# Minibinder design against an NlpC/P60 domain-containing protein

Target sequence: MTGEEASKYIGMAYRAGADGPDEWDCWHFLQHCMRTYFGKQLPFAPIGDRVGCKAVYDGQVAAGKWRLVSEPQHGDAVRMRDGDWPHVGLYLDIDGGKVLHCCEDFGVIATSPSVLRNMGFGRLKFYRILE

Starting binder: MTRRQRALRRRRAFRVVYLEARRSGHPREFGLNPDKLEARFLKTFPGIDLDPNFEFDPNYDPDADFDDDDDFR

Here is the predicted structure of the unmutated complex.
């Protein structure tokens, strides 16, 4: 995924449960980007269910399909905490590193991990998607 | 999270994003198109104060007001 490809999504609205093409939630947007630009098929994750989301992440790691990494690379998934709720995005190795995600307040946006923390997103974890 | 906490986090996040969009050298390529962001923000948050002097707090902790929950470990 290039910066130009990412820019066409910018400002698309967030709606819980939306799976495109012009409105998204955070998981469906990540799933779309991984499928379309990286050839990766992500499982369903129940973003409104914290326990369910953790079970999906842990299950994929245990199955050898995802790998937790300390340094992100282009096309890695980003797991975040948004207060009481899980959140996700896509890491792009562009302009010093950006996280592209669809969030409730801004729709589709990309910022550095440092800016994300200042926006209120915590506990960033990076996953290499292997399949 | 309380209603007041949510409102304060939302206002902060908006100001942080708007500041980053103005400072970006390549806003369209990296998802920070200031014209699109401003139009959407004013439509979504009419009357919001876009303080040009806002600065990042290097000590801001996004997790400070939340329990250490196993669901995020």
């Amino acid at each position: 995924m290039t910066g130009e490809e990412a820019s066409k999504y910018i400002g698309m609205a967030y709606r819980a449960g939306a799976d495109g093409p012009d409105e998204w939630d955070c998981w469906h947007f990540l799933q779309h980007c991984m499928r379309t630009y990286f050839g990766k098929q992500l499982p369903f994750a129940p973003i409104g269910d914290r326990v369910g989301c953790k079970a999906v992440y842990d299950g994929q790691v245990a199955a050898g399909k995802w790998r937790l990494v300390s340094e992100p690379q282009h096309g890695d998934a980003v797991r975040m905490r948004d207060g009481d709720w899980p959140h996700v995005g896509l890491y792009l190795d562009i302009d010093g590193g950006k996280v592209l995600h669809c969030c409730e307040d801004f729709g589709v946006i990309a910022t550095s991990p440092s800016v994300l923390r200042n926006m209120g997103f915590g506990r960033l974890k990076f996953y290499r998607i292997l399949e | 999270m309380t209603r007041r906490q949510r409102a304060l986090r939302r206002r902060r996040a908006f100001r942080v994003v708007y500041l980053e969009a103005r400072r970006s050298g390549h806003p369209r390529e990296f998802g920070l198109n200031p014209d699109k962001l401003e139009a959407r923000f004013l439509k979504t948050f009419p009357g919001i104060d876009l303080d040009p002097n806002f600065e990042f707090d290097p000590n801001y902790d996004p997790d400070a007001d939340f329990d250490d929950d196993d669901d995020f470990r």

All structures and outcomes here are computed predictions, and none has been tested by experiment.

## Helix 1 and the long C-terminal loop

Binding is evaluated for R12H/F14V/P62L/F66D, which is predicted to weaken it relative to the starting design, the current lead. On helix 1, H12 keeps a hydrogen bond to target N118 but loses the one to its backbone, and V14 still rests on target F106. In the long loop, P62 lies against target G120, F121 and G122, and F66 against target G83 and D84, whereas their replacements only graze the surface. Losing that close fit to glycine-rich loops may be the main cost.

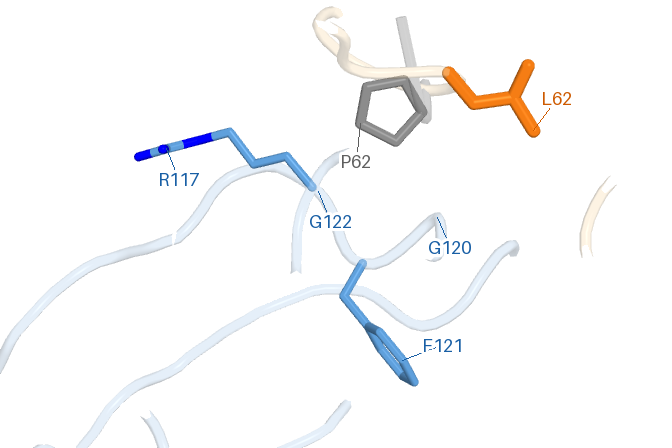
P62L beside target R117, G120, F121 and G122, with the old side chain in gray, the new one in orange and target residues in blue. The close-ups each come from a single predicted structure, whose polar contacts are dashed; some don't hold up in repeat predictions, and the text doesn't count them.

If we introduce R12Q/G31A/F56D/P62G, we see much looser predicted binding and no reliable pose. The mutant alters R12, which bonds to target N118, along with the loop residues P62 and G31, the latter barely reaching target I10. It also puts a charge where F56 covers target V115 and N118, probably a poor exchange beside a valine.

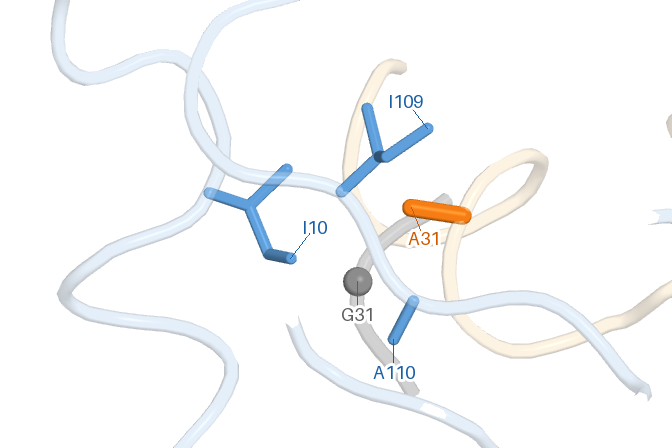
G31A with target I10, I109 and A110.

The set R9N/V17E/F30Q/R40W is predicted to underperform the current lead by a wide margin, and its placement is uncertain. In the lead, R9 forms a salt bridge with target D82, V17 sits on target F106, I109 and M119, and loop residue F30 packs against target I94, D95 and K98. R40, on helix 2, hardly makes contact. A carboxylate on the greasy patch under V17 is a likely problem, though the mutations cannot be separated.

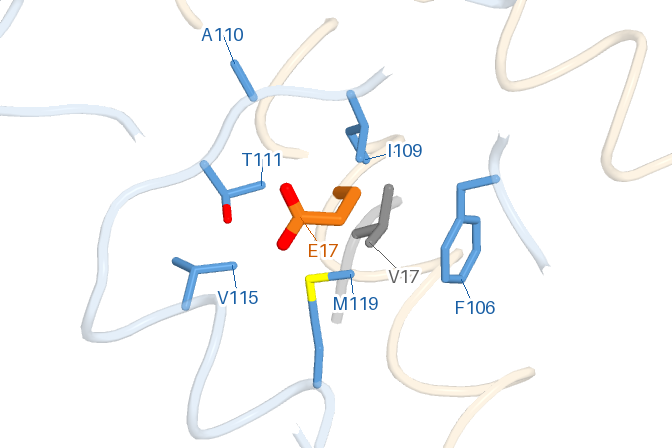
V17E, laid onto the earlier design's pose, among target F106, I109, A110, T111, V115 and M119.

Testing A13N/R40E shows heavy damage to predicted binding, with no dependable complex. Binder A13 tucks against target F106 and M119, where a larger, polar asparagine may neither fit nor find hydrogen-bond partners. R40E reverses a charge at the rim and could also contribute.

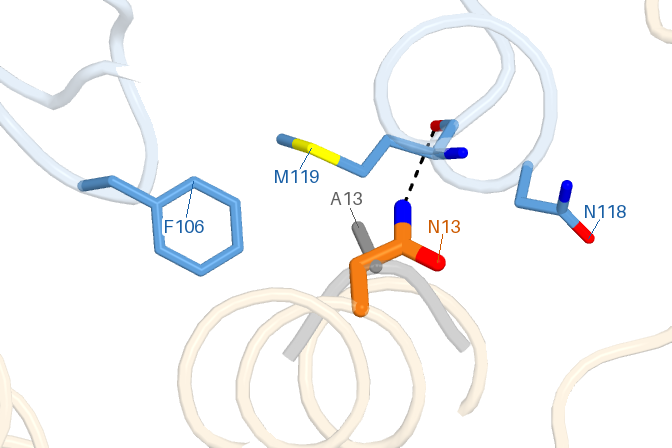
A13N next to target F106, N118 and M119.

With M1K/V17M, we expect looser binding. M17 reaches the same target residues as valine, F106, I109 and M119, while the N-terminal K1 packs on target D84 in place of a backbone hydrogen bond. Other contacts shift in both directions, so the cause is unclear.

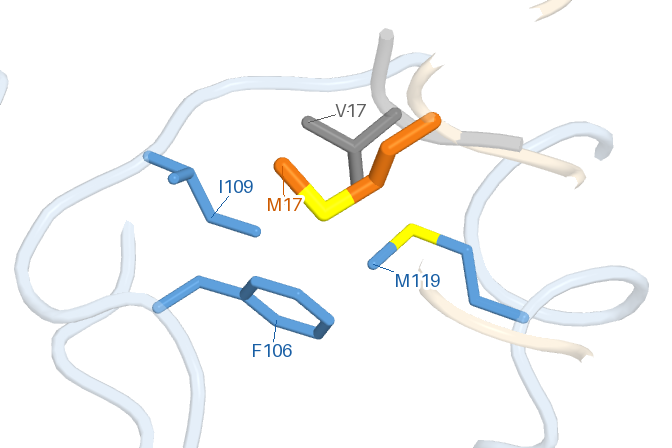
V17M against target F106, I109 and M119.

## The loop between the helices

Mutant F30G/D57Q falls far below the current lead in predicted binding and has no trustworthy pose. Glycine removes the ring that lies on target I94, D95 and K98, and probably makes this loop floppier. Binder D57, in the long loop, only brushes target N118, making F30G the more obvious suspect.

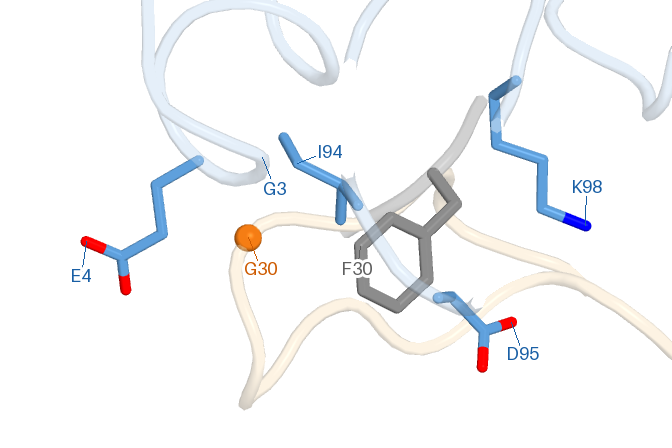
F30G, laid onto the earlier design's pose, with target G3, E4, I94, D95 and K98.

Evaluating L32Y/F41L/D67S/D70N shows that it neither helps nor hurts predicted binding appreciably, and it is not kept. Y32 retains leucine's contact with target I109 and adds packing and a backbone hydrogen bond at target F106, while L41 on helix 2 lets go of F106. In the tail, S67 loses a backbone hydrogen bond to target R81, and N70 settles against target K54. Gains and losses may simply cancel.

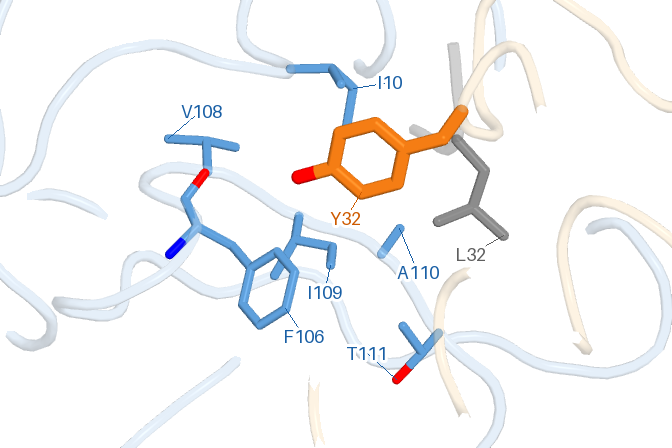
L32Y with target I10, F106, V108, I109, A110 and T111.

Introducing F30K/Y60Q gives far looser modelled binding, without a settled pose. Both mutations remove an aromatic ring from a binder loop: Y60 rests on target N118, and F30 on the site around target I94. Lysine could in principle pair with target D95 there, but it also approaches target K98 and offers no flat packing face.

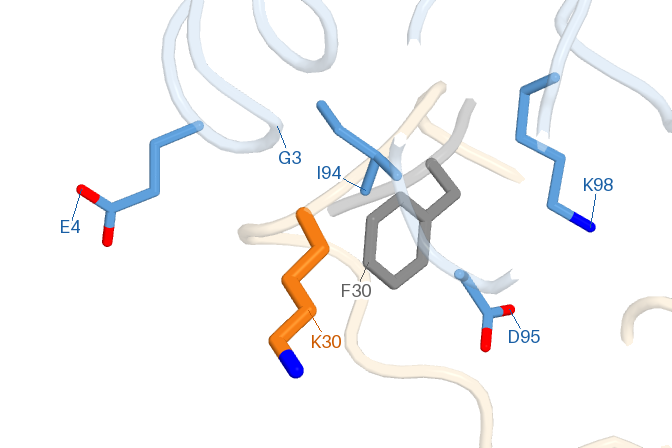
F30K, laid onto the earlier design's pose, near target G3, E4, I94, D95 and K98.

Against the current lead, A13Y/V17F/L37W/P62R is predicted to do much worse, and it cannot be placed with confidence. Large rings replace the small helix 1 residues facing target F106 and M119, which plausibly pushes the helix away. The mutant also enlarges L37, a helix 2 residue with no stable target contact, and swaps the compact P62 for a long, charged side chain.

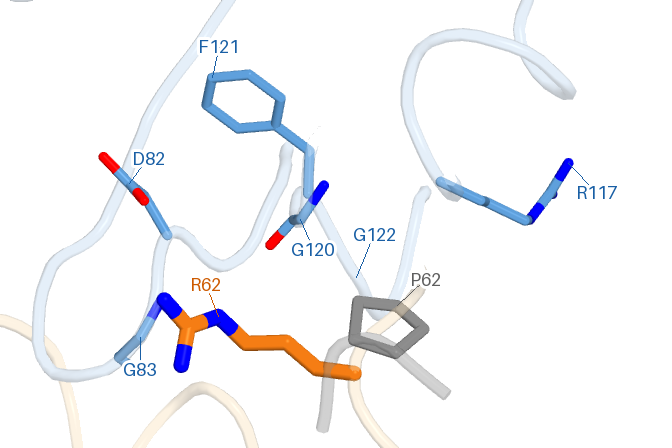
P62R, laid onto the earlier design's pose, with target D82, G83, R117, G120, F121 and G122.

Binding is next evaluated for Q5K/F14Y/E29W/L32H, which is predicted to improve it and becomes the current lead. Binder E29 touches only target G3, but W29 spreads over target A6, I10, I94, K98 and A110. It also hydrogen-bonds to target D95 and pairs backbone to backbone with A110. Tryptophan suits such a site, with a broad nonpolar face and an NH that can bond to a carboxylate.

On helix 1, Y14 adds target D105 to its contact with F106. Neither K5 nor H32 holds a steady contact, so leucine's packing on target I109 is given up. W29 is the likeliest source of the gain, although it is not tested alone.

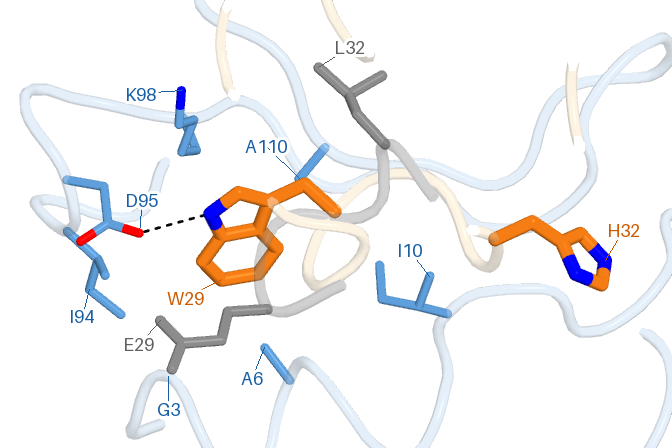
E29W and L32H with target G3, A6, I10, I94, D95, K98 and A110, the old binder laid onto the new pose.

## Helix 2 and the acidic tail

If we add F41L/F66Y/D67I/F72M, predicted binding loosens. In the current lead, F72 nestles among target K54, R81, W85, P86 and R123, and M72 keeps none of this. Y66 barely meets the surface that phenylalanine covers, I67 stays clear of the target, and L41 again loses target F106. F41L also appears in the earlier neutral mutant, which points toward the tail changes here.

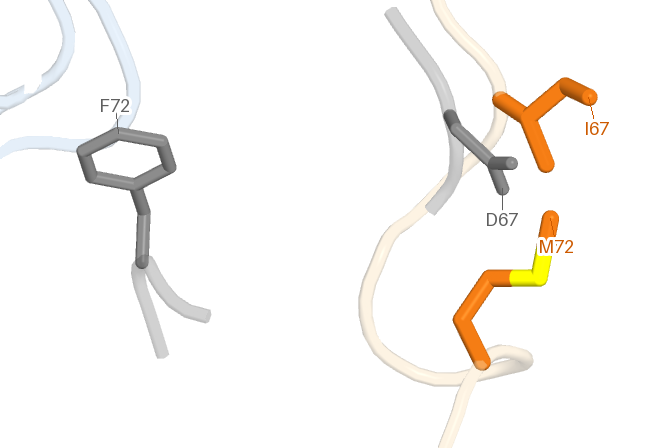
F72M and D67I, the old binder laid onto the new pose, with no target residue close enough to be drawn.

The pair N33S/R40M outperforms the current lead in predicted binding and takes its place. Position 33, in the loop before helix 2, has no steady target contact before or after. M40 just reaches target D105 and F106, which R40 does not hold in the outgoing lead, while binder D68 loses a salt bridge to target R123. These contacts do not explain the gain.

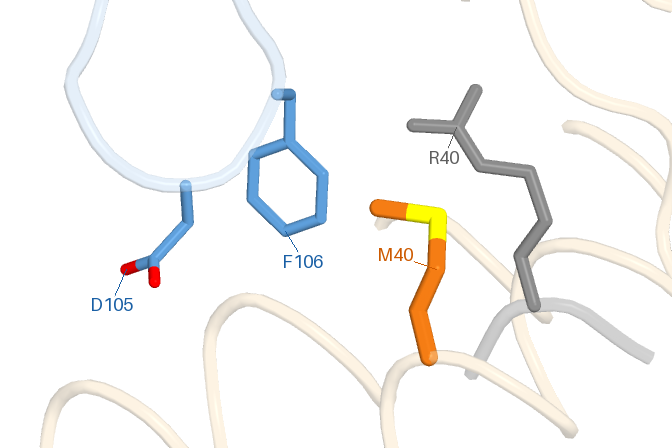
R40M near target D105 and F106.

Evaluation of L37M/D63A shows a large loss of predicted binding. In the current lead, loop residue D63 forms salt bridges with target R81 and R123, whereas alanine keeps only packing and a backbone hydrogen bond at R123. On helix 2, L37 now packs on target F106, and methionine does not. New salt bridges further down the tail apparently fail to compensate, suggesting that the position of an acid matters.

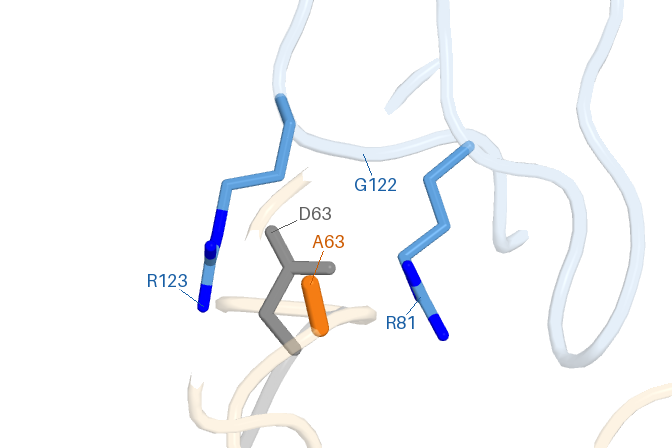
D63A with target R81, G122 and R123.

## Polar and aromatic contacts across the interface

On introducing R9L/R12Y/Y14R/E20D, we see much weaker predicted binding and no credible pose. All the mutations lie on helix 1. They remove the arginines that bond to target D82, G120 and N118, take the ring off target F106, and shorten the side chain that reaches target V115. Any of these could matter.

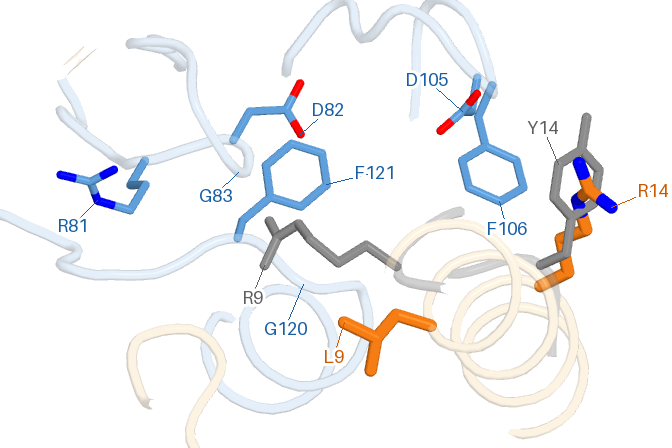
R9L and Y14R with target R81, D82, G83, D105, F106, G120 and F121.

Mutant D69L/D71N is expected to bind less well than the current lead. Leucine cannot make the salt bridge from binder D69 to target R81, while N71 gains a backbone hydrogen bond to target K54, which aspartate only skims. Binder D63 also loses part of its hold on target G122 and R123. Removing negative charge from the tail probably suits this basic surface poorly.

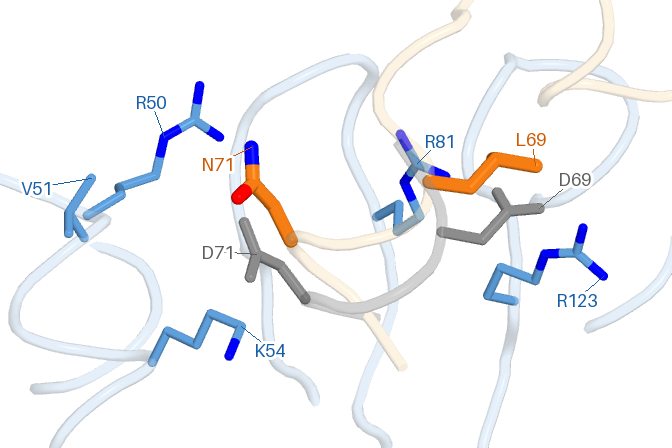
D71N and D69L with target R50, V51, K54, R81 and R123.

Binding is evaluated for R9Q/E20F/W29Y/F66D, which is predicted to hurt it badly. On helix 1, Q9 loses the salt bridge to target D82 and the bond to the backbone of target G120, while F20 still packs on target V115. Y29 preserves tryptophan's hydrogen bonds but no longer covers target A6, I10 and I94. D66 gains salt bridges to target R81 and R123, yet these seem unable to offset the losses at binder positions 9 and 29.

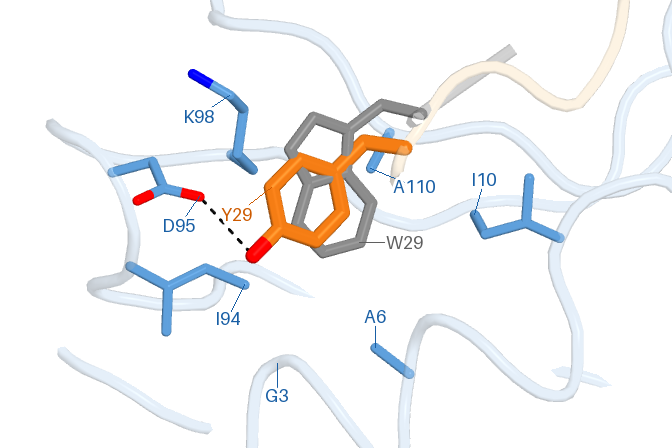
W29Y with target G3, A6, I10, I94, D95, K98 and A110.

If we make D57E/F72Y, modelled binding becomes far looser, despite the conservative chemistry. In the current lead, D57 makes a backbone hydrogen bond to target N118, which E57 lacks. F72 packs among target R81, W85, P86 and R123, but Y72 scarcely reaches R81, and binder D63 loses its salt bridges too. The site may have no room for the added hydroxyl, though D57E could share the blame.

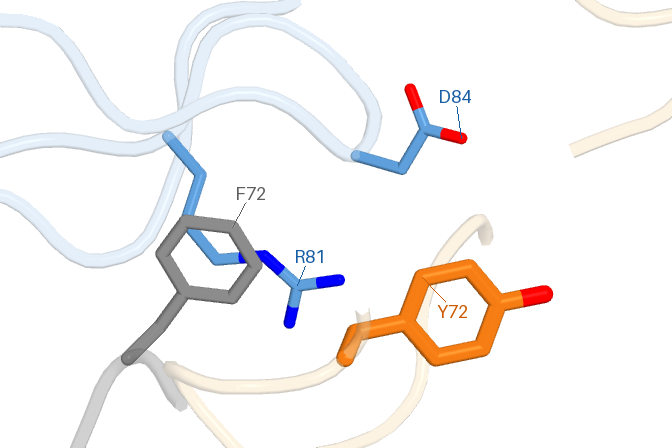
F72Y with target R81 and D84, the old binder laid onto the new pose.

## The complete interface

The best design carries Q5K/F14Y/E29W/L32H/N33S/R40M. It is predicted to bind far better than the starting design, and its interface is modelled with confidence.

Final binder: MTRRKRALRRRRAYRVVYLEARRSGHPRWFGHSPDKLEAMFLKTFPGIDLDPNFEFDPNYDPDADFDDDDDFR

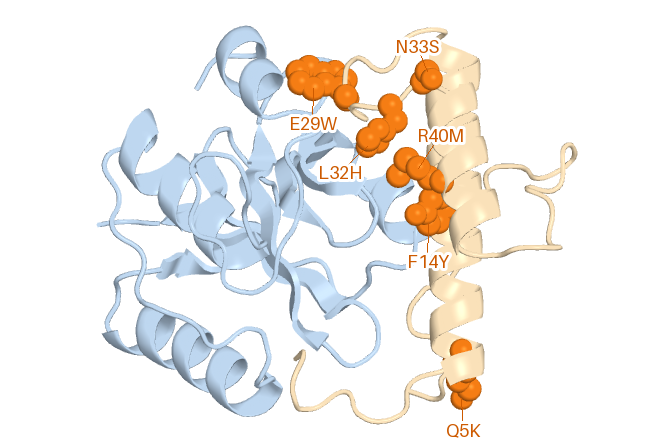
The whole final complex, with the target in pale blue, the binder in pale orange and side chains that differ from the start as orange spheres.

## What the target wants

Most mutations are tested in groups, so these preferences are inferences. The predictions favor a helix with small nonpolar residues, A13 and V17, against target F106 and M119, flanked by an aromatic at binder position 14 and by L37 on helix 2. They also favor arginine at binder position 9 for target D82, and at position 12 for target N118.

In the loop between the helices, the favored residue is W29, which covers target A6, I10 and I94 while bonding to target D95, with F30 beside it. In the long loop, the predictions favor rings at binder positions 56 and 60 over target N118, and P62 against target G120 to G122. The basic surface around target R81 and R123 appears to want aspartates at binder positions 63 and 69, with phenylalanines at 66 and 72, the latter reaching target W85 and P86.

The changes to avoid, by the same predictions, are bulky or polar residues at binder positions 13 and 17, loss of the anchoring arginines or loop rings, and removal of the tail acids that pair with target R81. Even a conservative swap deserves caution when it alters a ring that already fits closely.